Scientist: The target is Toxin ParE1/3/4: MSGHKVVYSEQAEKDLREIYEYIALTLLEPDIAKGQARRIMDAVVKLHHMPLRHQLYEKEPWRSKGLRVLPVDNYLVFYLPVEKQKTVAVVRIMYGGRNVEEQLLRTDTDK

The starting antibody Fv, with its heavy chain (HC) and light chain (LC) each numbered sequentially, is: VH: QVQLKESGPGLVAPSQSLSITCTVSGFSLTSNGINWVRQPPEKGLEWLGMIFTDGSALYNSALKSRLSITKDNSKSQVFLKMNSLQTDDTARYYCAMFDFYIDSDYWGQGTLVTVSA VL: NIMMTQSPSSLAVSAGEKVTMSCKSSQSLFFPQAGDDILAWYQQKPGQSPKLLIYWASSRKSGVPDRFTGSGSGTDFTLTINSVQTEDLAVYYCHQYSLRRTFGGGTKLEIK

Colleague: All structures and binding outcomes here are computed predictions, and none comes from an assay.

Scientist: The first trial is HC F52G, in CDR-H2, where the phenylalanine rests against target R39 and D73. Does it push affinity up or down?

Colleague: Down, by prediction. The complex cannot be modelled reliably, but glycine presumably gives up useful packing.

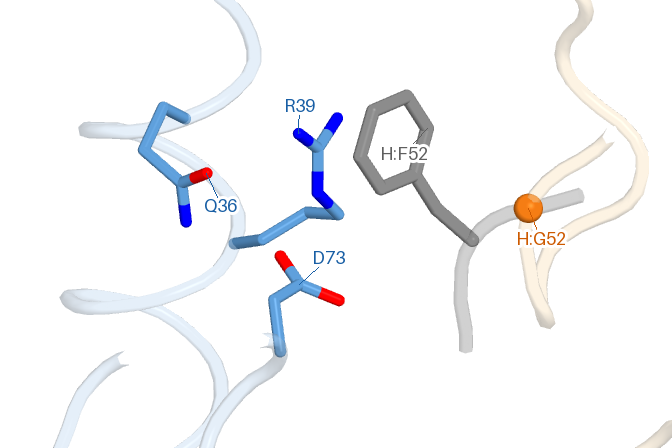
HC F52G near target R39 and D73, with the old side chain gray, the new orange and target residues blue. Each close-up shows one of several predicted models, with close polar atoms joined by dashes; a bond that most other predictions lack is treated as absent in the text.

Scientist: In CDR-L3, LC L99 touches target L27, E29 and I32, and LC R100 forms a salt bridge with E29. Could LC L99S with R100Y weaken the interaction?

Colleague: Unlikely; it is predicted to stay similar. Serine only grazes target I23 and I32, while tyrosine lies against E29 and I32, perhaps offsetting the losses. Ties leave the baseline, our best design so far, unchanged.

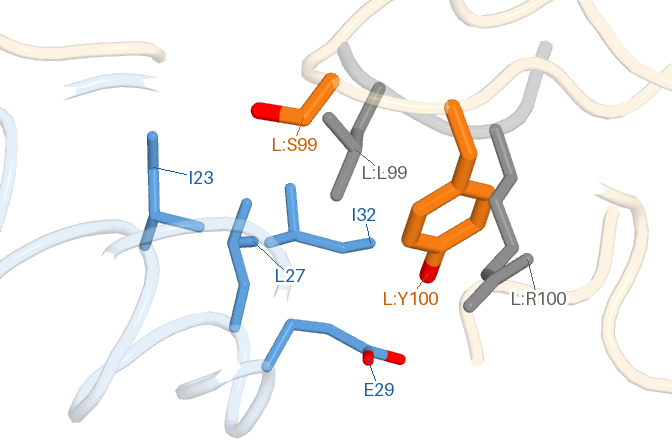
LC L99S and R100Y near target I23, L27, E29 and I32.

Scientist: HC Y101, in CDR-H3, contacts target L76. Is complex formation favoured or disfavoured by HC Y101R together with LC R100Y?

Colleague: Neither, in the model. The arginine meets target N74, L76 and G96, and the new tyrosine hydrogen-bonds to E29. Arginine's long side chain may stand in for the ring.

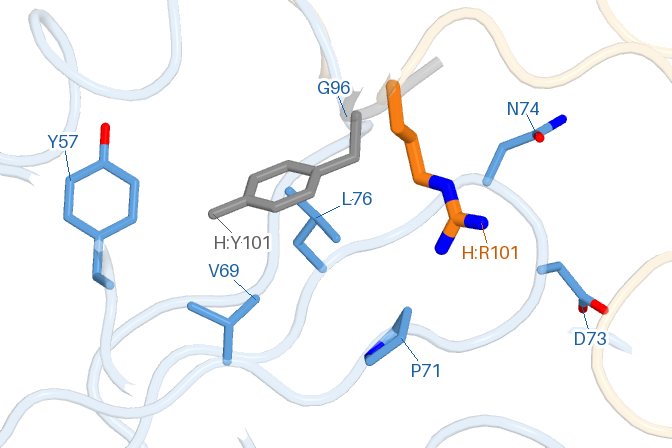
HC Y101R near target N74, L76 and G96.

Scientist: The backbone of LC Y97 hydrogen-bonds to target Y95. Tell me whether LC Y97F affects binding when R100I also removes the bridge to target E29.

Colleague: It isn't predicted to. Phenylalanine just brushes target Y95 and isoleucine sits against E29, so that salt bridge looks replaceable.

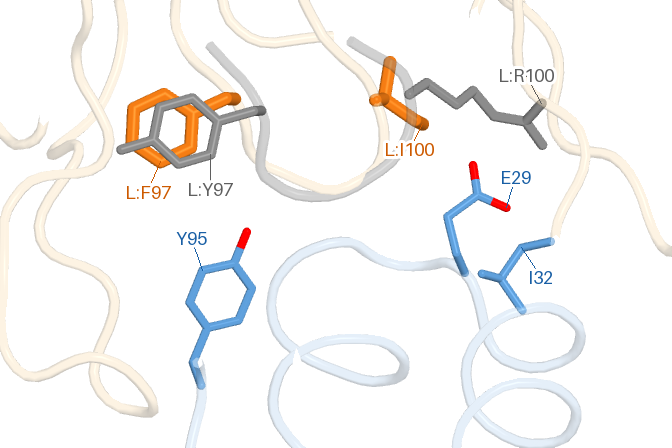
LC Y97F and R100I near target E29, I32 and Y95.

Scientist: HC F52V replaces the ring beside target R39 and D73, and LC S58V, in CDR-L2, replaces a serine hydrogen-bonded to target R98. Would you expect the pair to move affinity up or down?

Colleague: Down, the prediction says, with no trustworthy structure to inspect. Losing the ring would fit the glycine result, though either mutation could contribute.

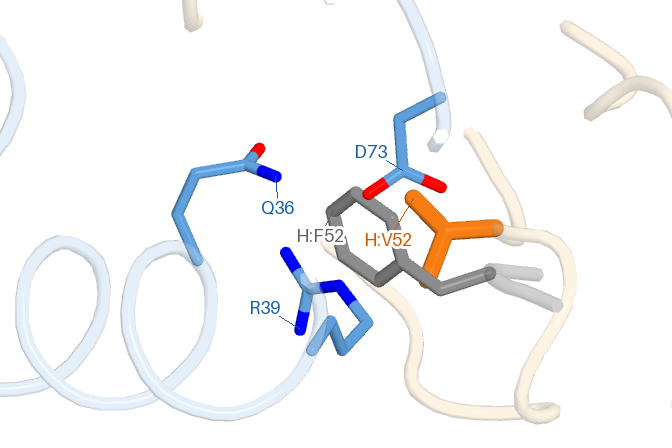
HC F52V near target Q36, R39 and D73.

Scientist: LC G35, in CDR-L1, makes a backbone hydrogen bond to target N99. Could G35E weaken the interaction?

Colleague: Unlikely; it is predicted to strengthen it, and joins the baseline. Glutamate keeps that bond and reaches a target helix, touching Q103 and forming a salt bridge with R106. The gain probably comes from engaging a positive charge beyond glycine's reach.

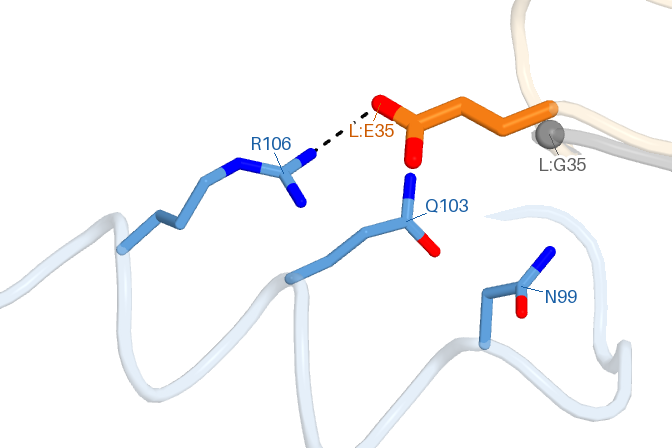
LC G35E near target N99, Q103 and R106.

Scientist: Is complex formation favoured or disfavoured by LC S58G, which removes the hydroxyl bonded to target R98?

Colleague: Neither; predicted binding is about the same. Glycine hardly reaches R98, suggesting that this hydrogen bond adds little.

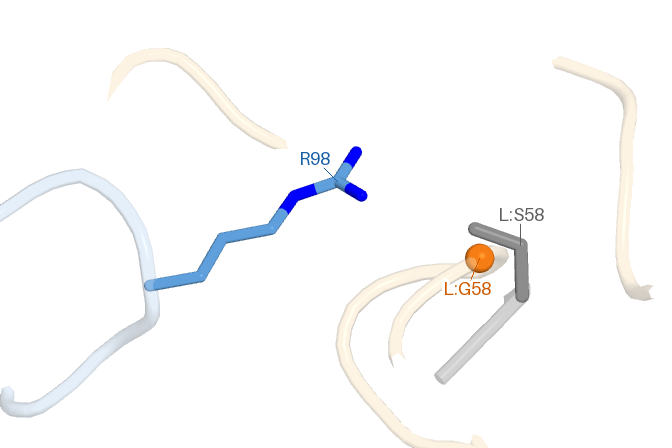
LC S58G near target R98.

Scientist: HC D54 forms a salt bridge with target R39, and LC F31 nestles among target Y22, Y75 and Y95. Tell me whether HC D54R with LC F31E affects binding.

Colleague: It seems to: predicted binding weakens greatly, and no dependable structure emerges. Arginine may repel target R39, and burying a carboxylate among tyrosines is probably costly, but this trial cannot separate the two.

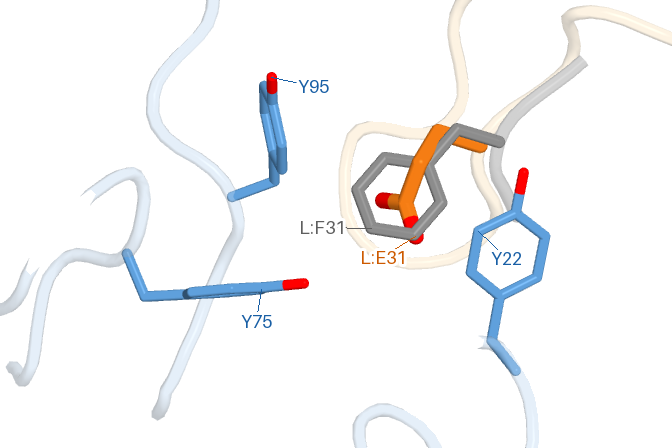
LC F31E near target Y22, Y75 and Y95.

Scientist: LC F31Y alters that same ring, while LC S98L replaces a CDR-L3 serine that skims target L27. I'd welcome your opinion on which way they push affinity.

Colleague: Up, by a large predicted margin, and both enter the baseline. Tyrosine keeps the aromatic contacts and hydrogen-bonds to target Y75, while leucine presses against L27. The LC F30 backbone also bonds to target Y22. Added nonpolar burial and hydrogen bonding plausibly outweigh losses elsewhere, including the bridge to target R39, though neither mutation can claim the credit alone.

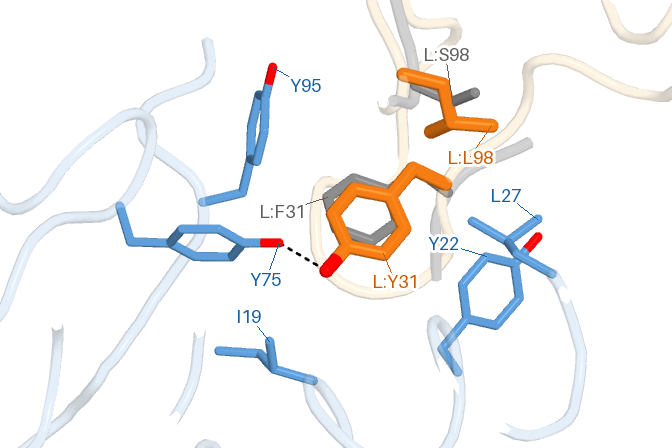
LC F31Y and S98L near target Y22, L27, Y75 and Y95.

Scientist: In CDR-L2, LC W56 lies on target G97 and R98, and both its backbone and LC S58 hydrogen-bond to R98. Could LC W56K with S58I weaken the interaction?

Colleague: Yes, it is predicted to. Lysine touches only target G97, isoleucine finds no lasting partner, and LC D36 loses its salt bridge to target R98. I suspect a positive charge is a poor substitute for a broad ring beside that arginine, although isoleucine may also hurt.

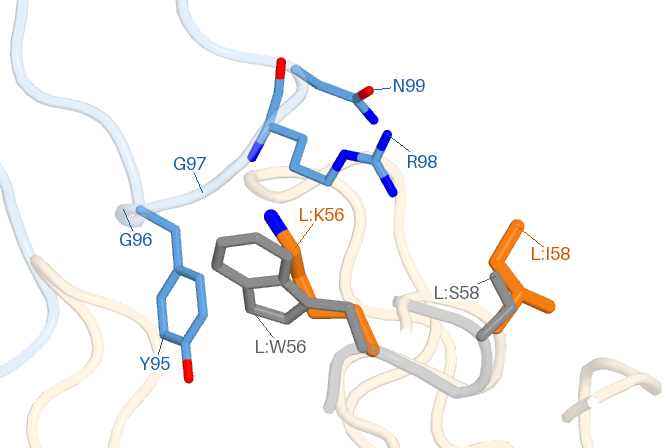
LC W56K and S58I near target G97 and R98.

Scientist: HC Y101 now contacts target L76 and G96. Does Y101L favour or disfavour the complex?

Colleague: Neither, as computed. Leucine keeps both contacts. Given the arginine result, a sizeable side chain seems sufficient, aromatic or not.

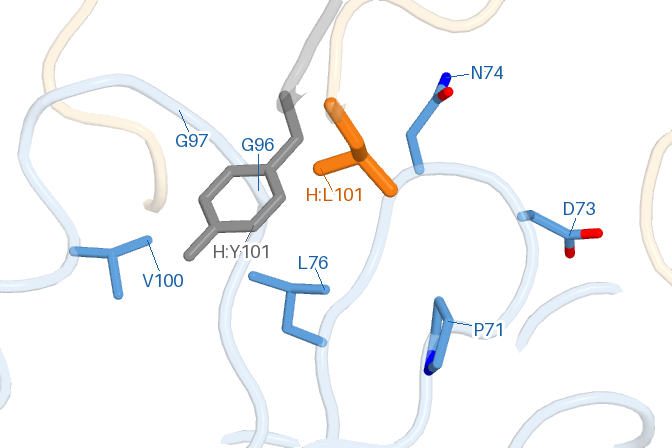
HC Y101L near target L76 and G96.

Scientist: LC Y31 sits among target Y22, Y75 and Y95, hydrogen-bonded to Y75. Tell me whether Y31W affects binding.

Colleague: It doesn't appear to in the prediction. Tryptophan loses target Y75 but keeps Y22 and Y95 and adds I23 and L27, so wider packing may replace the hydrogen bond.

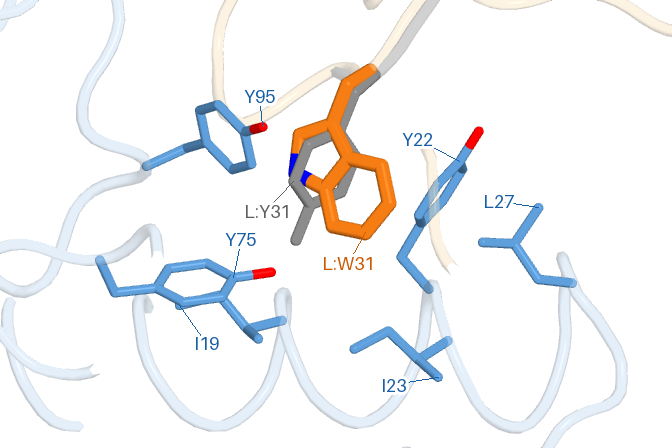
LC Y31W near target Y22, I23, L27, Y75 and Y95.

Scientist: Take LC Y31R at that site, plus LC L99I, where leucine touches target I23, L27, E29 and I32. Does affinity go up or down?

Colleague: Neither direction, the model suggests. Arginine keeps the tyrosine contacts and the bond to target Y75, while isoleucine retains L27 and I32. Unlike glutamate, arginine offers a flat cation that can stack on aromatic rings, which may explain the tolerance.

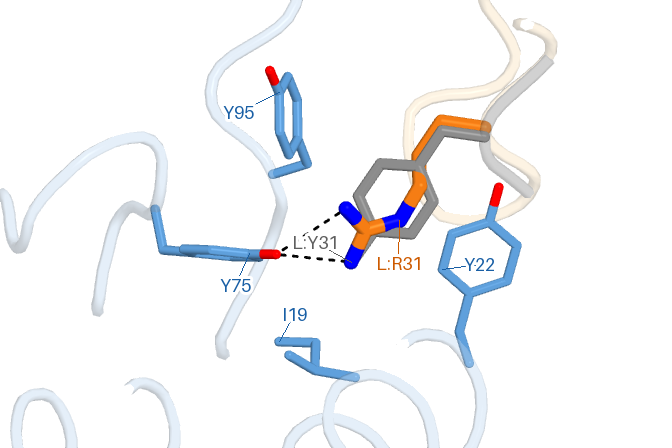
LC Y31R near target Y22, Y75 and Y95.

Scientist: LC P32 leans on target Y22, and LC S59 is at the fringe of target R98. Could LC P32K with S59H weaken the interaction?

Colleague: Unlikely; it is expected to stay similar. Lysine makes no stable contact and histidine remains marginal. LC L98 now reaches target Y22, possibly compensating.

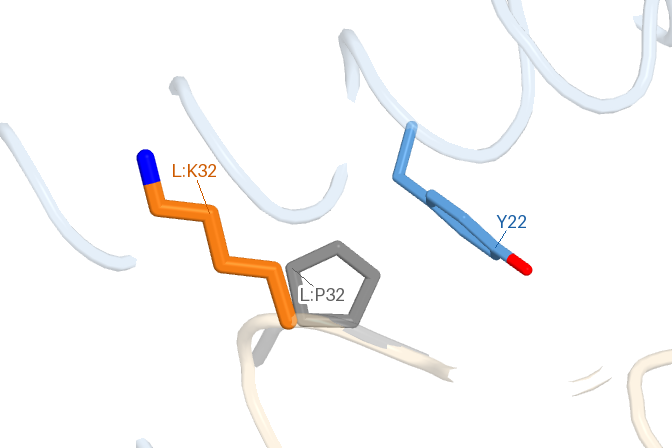
LC P32K near target Y22.

Scientist: In CDR-L1, LC Q33 touches target I19 and LC I38 touches target Y95. Is complex formation favoured or disfavoured by LC Q33N with I38L?

Colleague: Favoured, by prediction, so both join the baseline. Asparagine contacts target I19 and M94, hydrogen-bonds to the backbone of I93 and Y95, and bonds through its own backbone to Q103. Leucine stays on target Y95. The shorter amide may fit the edge of the target strand better, though its effect isn't isolated.

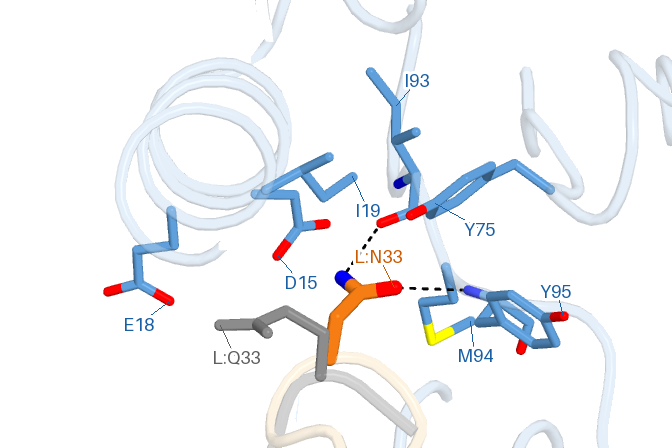
LC Q33N near target I19, I93, M94 and Y95.

Scientist: HC F100, in CDR-H3, touches target N74 in the starting design but has no persistent contact in the baseline. Tell me whether F100L affects binding.

Colleague: It isn't expected to. Leucine finds no steady partner either, so this position probably contributes little directly.

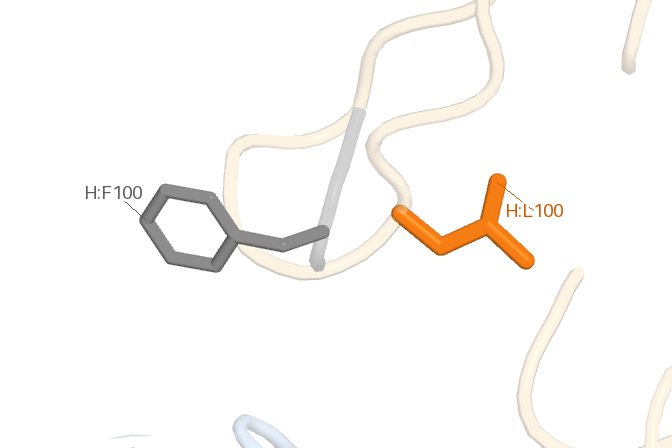
HC F100L, with the old binder laid onto the new pose and no target residue close enough to draw.

Scientist: LC A34 rests on target Y95, and its backbone hydrogen-bonds to target N99. Does A34P push affinity up or down?

Colleague: Sharply down, as modelled. Proline touches target Y95, G97, N99 and V100, but the bond to N99 is gone. Neighbouring LC N33 loses target I19 and Q103, and bonds to Y95 through its backbone instead of its side chain. Proline is rigid and lacks an amide hydrogen, so it probably disrupts the loop's bonding despite the added packing.

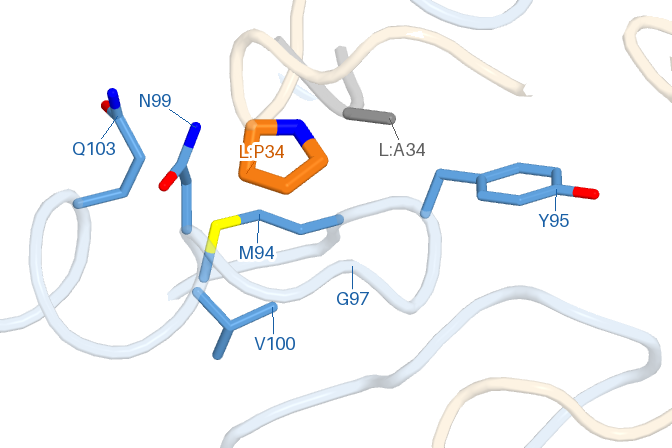
LC A34P near target Y95, G97, N99 and V100.

Scientist: Which design comes out best overall?

Colleague: The one carrying LC F31Y, Q33N, G35E, I38L and S98L. Its interface is confidently modelled, and it is predicted to bind far better than the start: VH: QVQLKESGPGLVAPSQSLSITCTVSGFSLTSNGINWVRQPPEKGLEWLGMIFTDGSALYNSALKSRLSITKDNSKSQVFLKMNSLQTDDTARYYCAMFDFYIDSDYWGQGTLVTVSA VL: NIMMTQSPSSLAVSAGEKVTMSCKSSQSLFYPNAEDDLLAWYQQKPGQSPKLLIYWASSRKSGVPDRFTGSGSGTDFTLTINSVQTEDLAVYYCHQYLLRRTFGGGTKLEIK

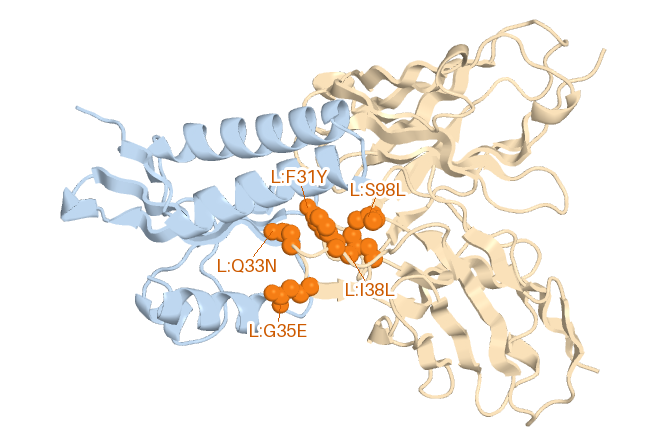
The whole final complex, with the target pale blue, the binder pale orange and side chains that differ from the start as orange spheres.

Scientist: What does this target want from a binder?

Colleague: The predictions favour an interface centred on CDR-L1. LC 31 suits a side chain that can stack among target Y22, Y75 and Y95: tyrosine, tryptophan or apparently arginine. LC 35 benefits from glutamate facing target R106. Judging from paired mutations, LC 33 prefers a short amide against the target's I93 to Y95 strand, with leucine at LC 38, and LC 98 prefers leucine against target L27. The predictions also favour keeping the rings of HC F52, against target R39 and D73, and probably LC W56, over the target's G97 and R98 loop. HC 100 and 101 and LC 99 and 100 look more permissive.

They argue against proline at LC 34 and against stripping the side chain from HC 52. Less certainly, since each comes with another mutation, they disfavour an acid at LC 31 and positive charges at HC 54 or LC 56, beside the target's arginines.